A binder for this site on the type-4 uracil-DNA glycosylase of an Actinomycetes bacterium faces a surface of mixed chemistry. Arginines lie close to acidic side chains, with exposed loop backbone and small nonpolar patches among them, so a charge that suits one neighbor may repel the next. All structures and binding effects described here come from computation, and none has been measured in a laboratory.

Target sequence: MSNSRGIAELEVIRMEAQGCQRCELAESRGHVVFGEGRADANVFFIGEAPGRLEDEQGLPFVGRSGVLLRSLLADAGVAEEEVFITSVIKCRPPDNRDPKRDEISACSGWLEAQVQLIAPLLICTLGNFALRLVRGDRAGISSVHGVPEEREVFGHAALVLPLFHPAAALRSTQTRSLLRDDIAQIPALLREAERQRSASPSA

Starting design: MLEGVSPRGLEIMEEVAQDYLEASAGTGTTALDEDDIYEARIEVRYRASDNEDADDITERFNALLSAERDALAVLEAVEAAL

Structure prediction before any mutation:
């Protein structure tokens, strides 16, 4: 019953997002890339922005970096049913330039609603823009990747795992190896998060 | 284009350019398409993230990628600046 309501609410905001005019990217995008996955996903991935193929298809992480990410998740035993994938901004910047601060700010309401509705146990940031949004500081991904941390994200308490953006791992075997090792932690982190949730409700 | 880039910035650019050149081996081309350029910009940004001049490194590398659109040409330009 509660799952049905959460599913319906997520679909309402997905439909609203398709017509979003909150920032200048509405003028240049092909499609709004809201995100993909189940409303009851336990793992929530936050990328940077849609690329060319994502913009054309309206789906997150369908390009080369998305294929790599999904391959690494499969190798780690993370089921597709466990994940929801989205990005800091839902519309492609022209020429895939970096997101602007005002674009991130304008778009953050969609991300906030997704986090609150899905209420994931684990939030994985993919790259510096997502990391900065979630942590609120300027630490670089190279210094914090793979180190899980409890945080409140949009009022929701979750375990946060900073990860390299998979685009940075496409041609760097060292970065790919680091990303693989970091992703391999996800099942254990989920088990620990589930243990803590079960232990907390009575207190 | 690379005048005044820090020695560490040039090393980072060289490492990324070498990765792209090696990835092009056996493909019949060293040309970089729009997706390659985007991906390389992301990689430089992350490698430079602990540097005070990270924004400058990334902007200069992106300009070089866009001007050359070729992994070998990019590497040669970076090596000439080293």

The 82-residue minibinder engages mainly through helix 2. The acidic start of that helix meets the target's Arg52, Arg64, Arg92 and Arg171, its middle faces target Asn96 and Asp98, and its far end lies against target Asn128, Ile141 and His165. Helix 1 also rests on target Arg171. Each variant is built on the working design, the best so far, and compared with it.

The first variant, p.Asp19Lys + p.Tyr20Arg, is predicted to weaken binding. Both original helix 1 residues pack against target Arg171. The new lysine hydrogen-bonds to its backbone, but the new arginine sets a like charge beside it, and binder Asp36 loses its salt bridge there. Added positive charge near Arg171 is a plausible cost, though the substitutions cannot be separated.

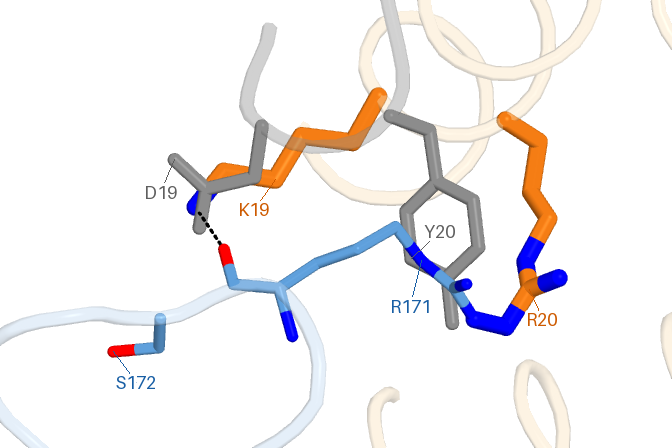
The p.Asp19Lys + p.Tyr20Arg substitutions beside target Arg171 and Ser172, with old side chains gray, new ones orange and target residues blue. Dashes in these pictures mark polar contacts in a single prediction; the text counts only contacts that most of the models share.

With p.Asp35Gln + p.Arg41Trp, the design comes out far behind in the prediction. Binder Asp35 ordinarily pairs with target Arg52, while binder Arg41 pairs with target Asp98 and hydrogen-bonds to the Asn96 backbone. Neutral replacements cannot form either salt bridge, which may be why no reliable bound arrangement emerges.

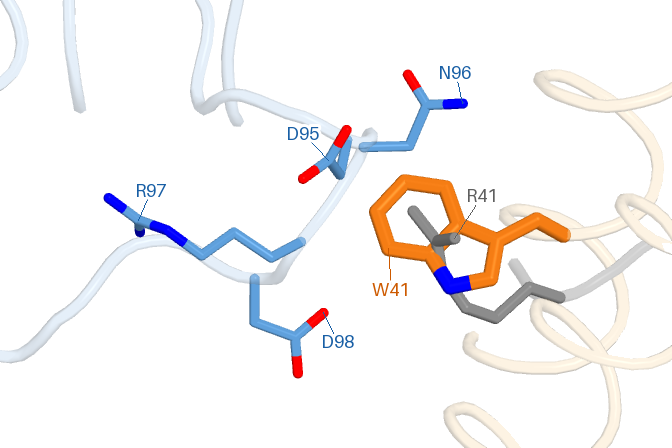
The p.Arg41Trp substitution near target Asp95, Asn96, Arg97 and Asp98.

Combining p.Asp35Arg + p.Tyr38Pro is predicted to diminish binding sharply, and the binder's placement is uncertain. A positive charge replaces the partner of target Arg52, and proline replaces a ring that packs on target Asn96. Proline also lacks the backbone NH that a helix uses for hydrogen bonding, so repulsion, distortion or both could be responsible.

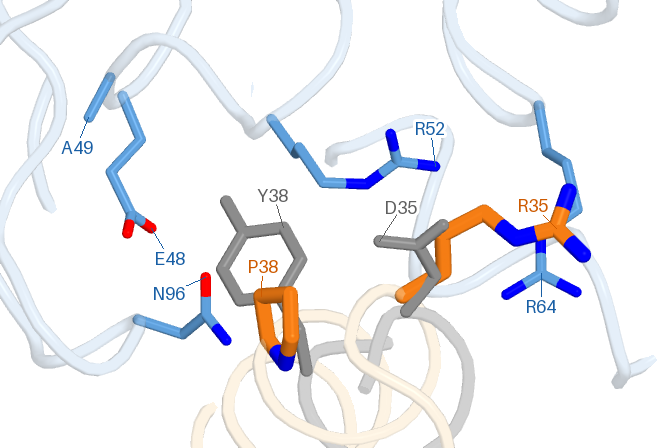
The p.Asp35Arg + p.Tyr38Pro substitutions with target Glu48, Ala49, Arg52, Arg64 and Asn96.

The variant p.Arg45Ala + p.Arg47Ser leaves predicted binding essentially unchanged. Binder Arg45 gives up salt bridges to target Glu48 and Asp98 and packing on Phe129, and the alanine instead hydrogen-bonds through its backbone to target Asn128. Serine does not keep binder Arg47's hydrogen bond to target Ser172. Neither arginine appears essential here, unless opposing effects cancel. The starting design remains the working design.

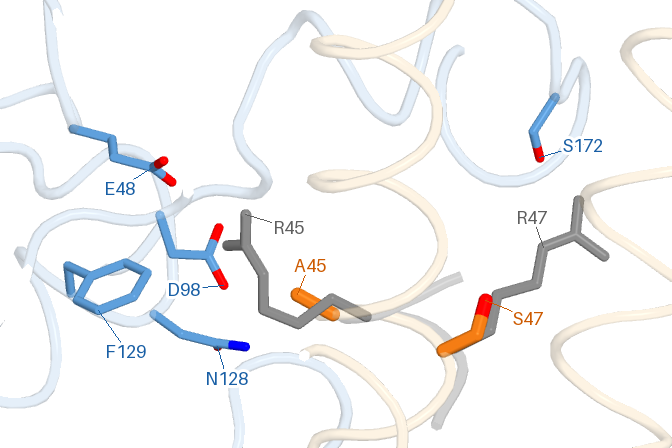
The p.Arg45Ala + p.Arg47Ser substitutions with target Glu48, Asp98, Asn128, Phe129 and Ser172.

Next, p.Asp36Gln + p.Arg41His comes out behind in the prediction, without a dependable model of the complex. Binder Asp36 normally bridges target Arg64 and Arg171, and glutamine has no charge to offer them. Histidine is shorter than binder Arg41 and mostly neutral, so probably a poorer partner for target Asp98. Either loss could matter.

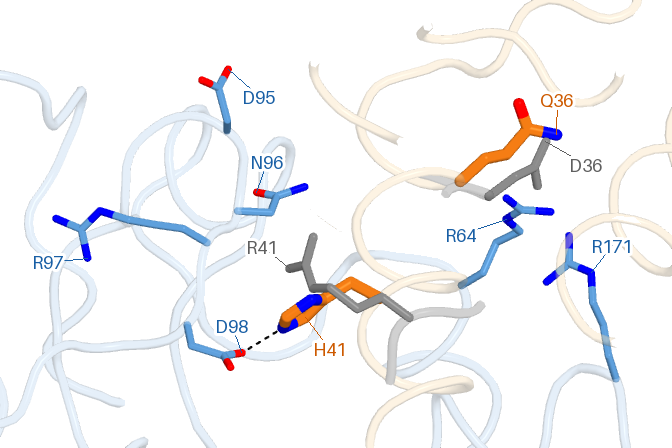
The p.Asp36Gln + p.Arg41His substitutions among target Arg64, Asn96, Asp98 and Arg171.

On its own, p.Arg47Tyr is predicted to weaken binding greatly. The arginine hydrogen-bonds to target Ser172, whereas the tyrosine variant cannot be placed with confidence. The serine variant gives up that bond with no net penalty, so the known contacts do not explain this result.

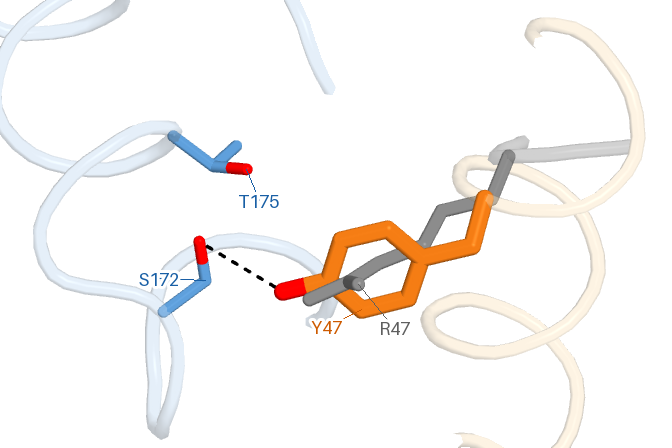
The p.Arg47Tyr substitution near target Ser172 and Thr175.

The pair p.Asp19Thr + p.Glu34Ala falls far behind in the prediction and also yields no trustworthy complex. Binder Asp19 packs on target Arg171, and binder Glu34 forms a salt bridge with target Arg92 while lying near the like charge of Asp95. Alanine would remove that repulsion along with the bridge. Losing acids from a face that meets several arginines may be the greater cost.

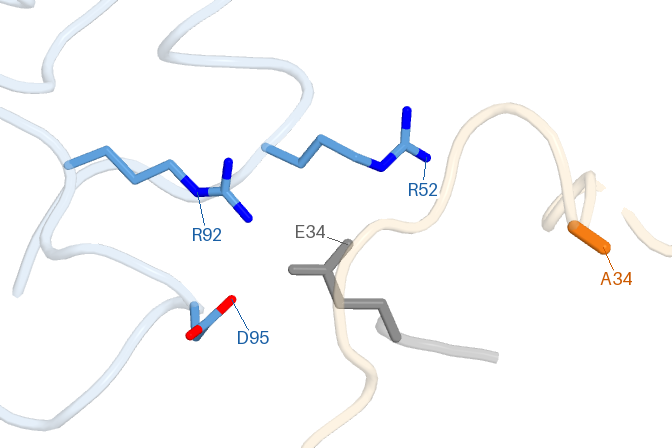
The p.Glu34Ala substitution with target Arg52, Arg92 and Asp95, the variant overlaid on the earlier design's pose.

Introducing p.Tyr38His + p.Asn62Arg is predicted to boost binding substantially. Position 38 trades packing on target Asn96 for light contact with Gly51. On helix 3, where the asparagine has no lasting contact, the arginine hydrogen-bonds to the backbone of target Asp95 and packs on Asn96 and Arg97. Binder Ile37 also settles against Asn96. A broader hold on this loop is a likely explanation, although neither substitution is tested alone. Both enter the working design.

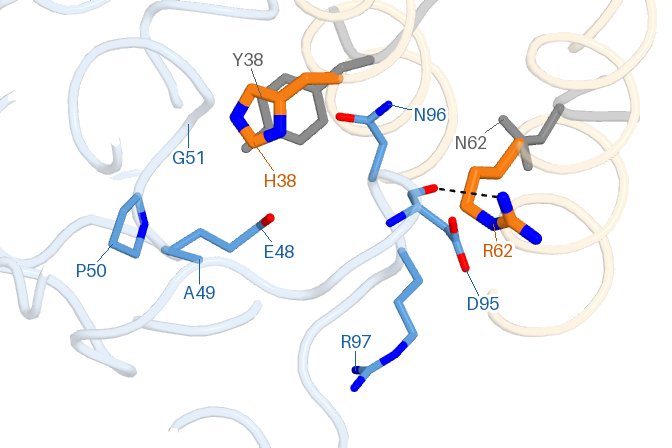
The p.Tyr38His + p.Asn62Arg substitutions with target Gly51, Asp95, Asn96 and Arg97.

Adding p.Ser66Arg is predicted to diminish binding. The serine makes no persistent contact, and the arginine reaches target Asp95 but packs against it without a salt bridge. Meanwhile binder Ile37 and Arg62 lose their packing on target Asn96, suggesting that another long side chain unsettles the existing fit.

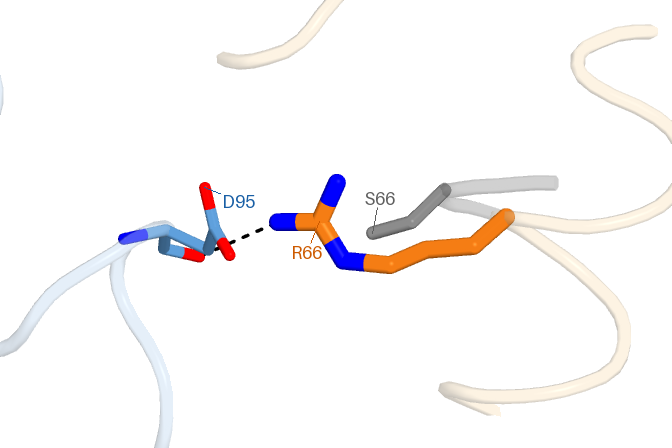
The p.Ser66Arg substitution beside target Asp95.

The conservative substitution p.Glu39Asp comes out behind in the prediction. The glutamate forms salt bridges with target Arg64 and Arg171 and packs on Ala167 and Leu170. Aspartate, one methylene shorter, keeps all of these except the Arg171 bridge. Since the charge is unchanged, side-chain reach seems to matter here.

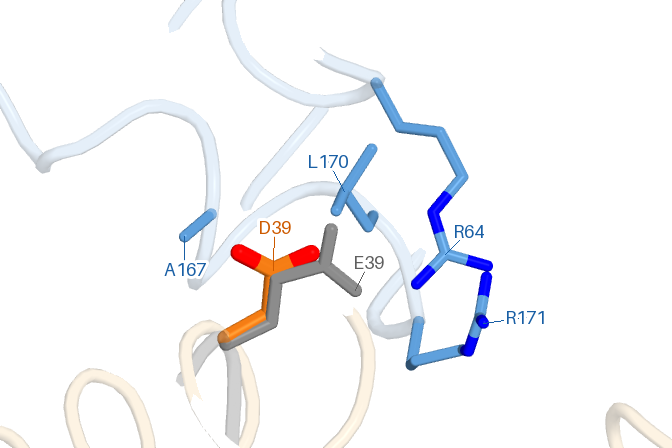
The p.Glu39Asp substitution among target Arg64, Ala167, Leu170 and Arg171.

For p.Tyr20Met + p.Thr58Ile, the prediction is much weaker binding. Methionine packs on target Arg171 as the tyrosine does, and isoleucine loses the threonine's glancing contact with target Asp98. Elsewhere, binder Arg41 loses a salt bridge to target Glu48 that it makes in the working design, while binder Arg45 gains one. These modest shifts do not account for so large a drop.

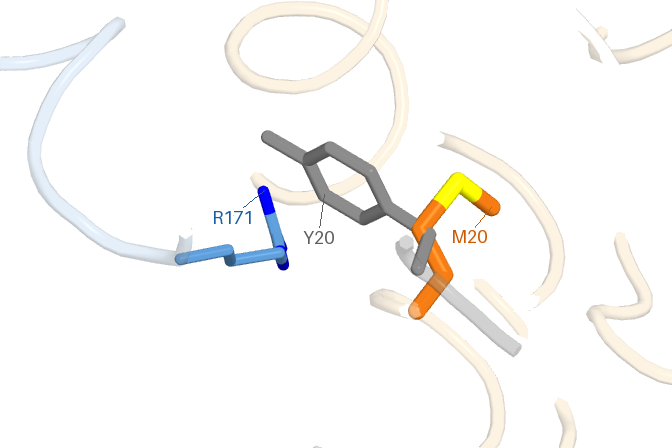
The p.Tyr20Met substitution against target Arg171.

The single substitution p.Tyr46His is predicted to strengthen binding markedly. In the working design, the tyrosine packs on target Ile141, Ser142, Phe164 and Ala168. Histidine keeps most of that packing, adds target Gly127 and His165, and hydrogen-bonds to Asn128 and the His165 backbone. Its smaller ring, with nitrogens that can donate and accept hydrogen bonds, appears better matched to this partly polar pocket. His46 is carried forward.

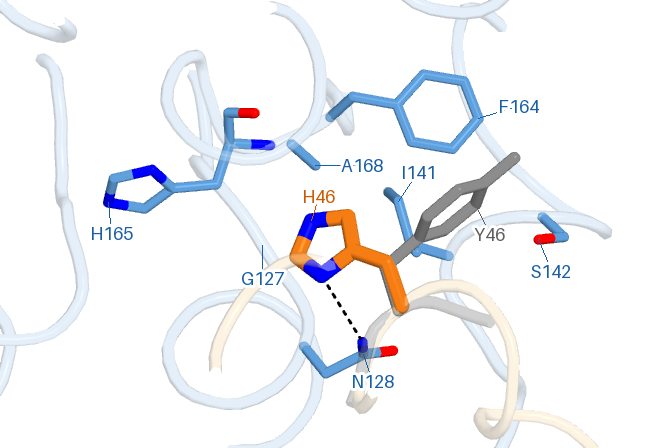
The p.Tyr46His substitution amid target Gly127, Asn128, Ile141, Ser142, Phe164, His165 and Ala168.

With p.Arg41Tyr, predicted binding weakens. By now the arginine forms salt bridges with target Glu48 and Asp98, hydrogen-bonds to the Asn96 backbone and packs along Asn96 to Asp98. Tyrosine retains only the backbone hydrogen bond. This isolated substitution supports the view that the acidic patch favors a long, positive side chain.

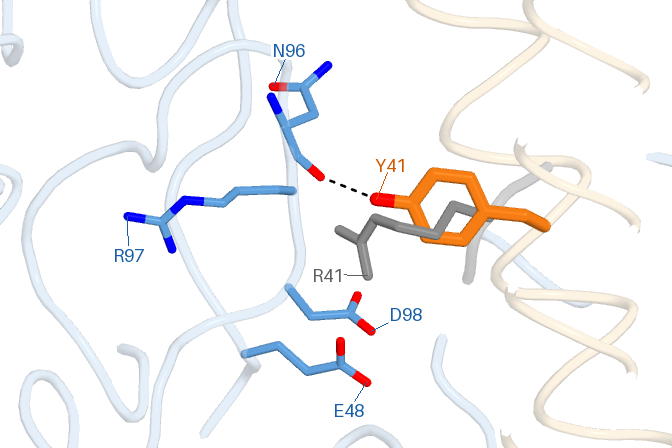
The p.Arg41Tyr substitution with target Glu48, Asn96, Arg97 and Asp98.

The variant p.Thr58Met comes out behind in the prediction. The threonine only grazes target Asp98, and methionine finds no stable partner. Binder Glu34, Ile37 and Arg41 each lose an interaction with target Asn96, so the effect may be indirect, through a shift in how the binder meets that loop.

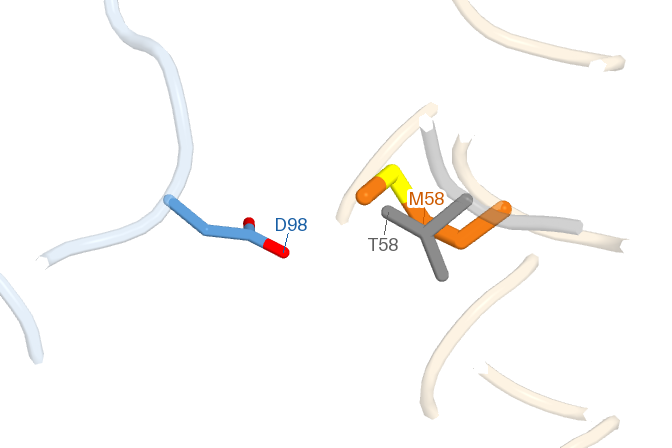
The p.Thr58Met substitution near target Asp98.

Together, p.Glu39Lys + p.Ser49Glu are predicted to diminish binding severely. Lysine keeps the packing on target Ala167 and Leu170 but forfeits the salt bridges to Arg64 and Arg171. Where serine simply packs on target Gly140, the new glutamate adds hydrogen bonds to Asn128, Ser142 and the Ile141 backbone, yet binder His46 loses its own bond to Asn128. Charge reversal among arginines and competition for Asn128 are both possible causes.

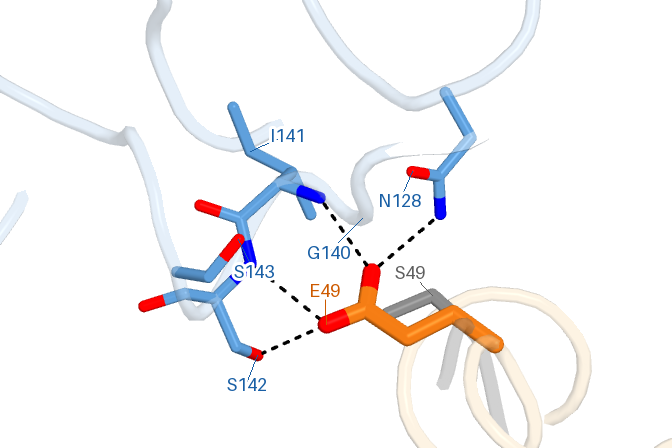
The p.Ser49Glu substitution with target Asn128, Gly140, Ile141, Ser142 and Ser143.

Pairing p.Arg41Tyr + p.Arg47Trp is predicted to weaken binding. Tyrosine now hydrogen-bonds to and packs on target Asp98, again without the arginine's salt bridges. At position 47, a faint contact with target Ser172 gives way to packing on Ser142, Phe164 and Leu178 and a hydrogen bond to Thr175. A large ring can therefore fit there in the model, but its contacts apparently do not make up for losing binder Arg41.

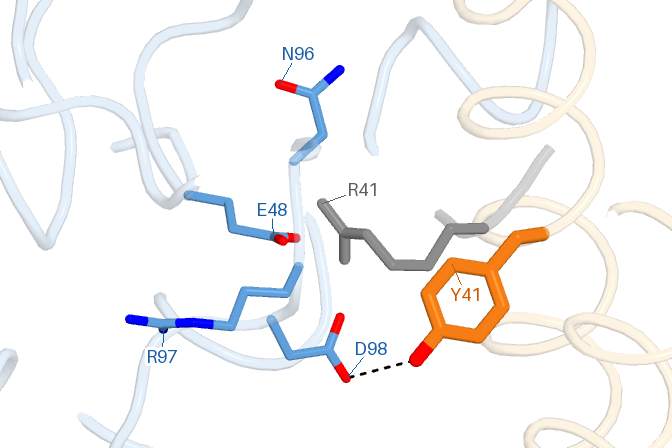
The p.Arg41Tyr substitution of this pair, with target Glu48, Asn96, Arg97 and Asp98.

The variant p.His38Arg + p.Glu39Phe comes out ahead in the prediction. The histidine only brushes target Pro50, Gly51 and Asn96, whereas arginine packs on Gly51 and Asn96 and hydrogen-bonds to the Ala49 backbone. Phenylalanine surrenders the glutamate's salt bridges but packs across target Arg64, Ser65, Ala167 and Leu170. Fuller packing may offset the lost charge, though the gain could come from either substitution. Both are kept.

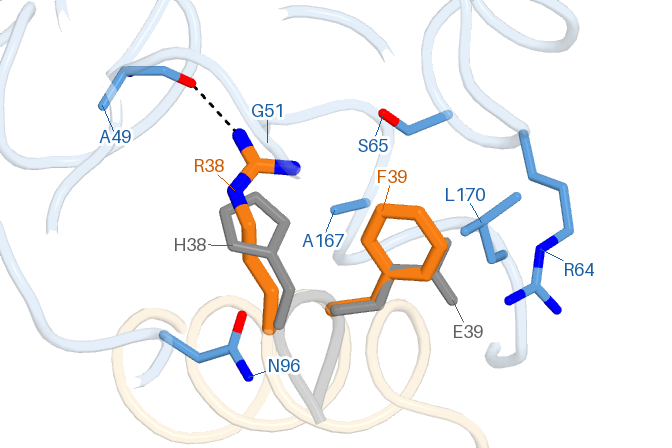
The p.His38Arg + p.Glu39Phe substitutions with target Ala49, Gly51, Arg64, Ser65, Asn96, Ala167 and Leu170.

That variant is the best design overall, differing from the start by p.Tyr38Arg + p.Glu39Phe + p.Tyr46His + p.Asn62Arg. It comes out far ahead of the starting design in the prediction, with a confidently modelled interface.

Final design: MLEGVSPRGLEIMEEVAQDYLEASAGTGTTALDEDDIRFARIEVRHRASDNEDADDITERFRALLSAERDALAVLEAVEAAL

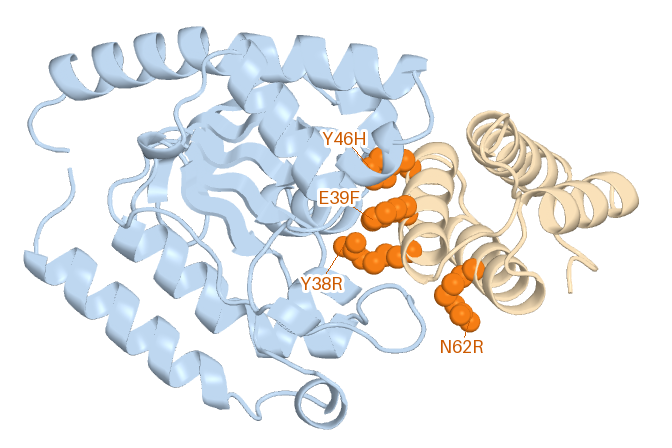
The whole final complex, with the target pale blue, the binder pale orange and side chains that differ from the start as orange spheres.

The predictions favor a binder whose helix 2 changes chemistry along its length. It begins with acids at positions 33 to 36, facing target Arg52, Arg64, Arg92 and Arg171, while binder Asp19, Tyr20 and Ala23 rest on Arg171. In the middle, binder Arg41 serves target Glu48 and Asp98, and binder Ile42 packs on His165 and Ala167. At the far end, position 46 favors histidine, which both packs and hydrogen-bonds between target Asn128 and His165. Positions 41 and 46 have direct support from single substitutions. With support only from paired changes, the predictions also favor arginines at 38 and 62 that reach exposed target backbone, and phenylalanine at 39 against target Arg64 and Leu170.

The same predictions argue against removing the acids at 34 to 36, putting proline in helix 2, adding positive charge near target Arg171, or shortening position 39 to aspartate. They also disfavor tyrosine at 41 or 47, methionine at 58 and arginine at 66. Extra contacts do not ensure better predicted binding, especially when they disturb the hold on target Asn96 or Asn128.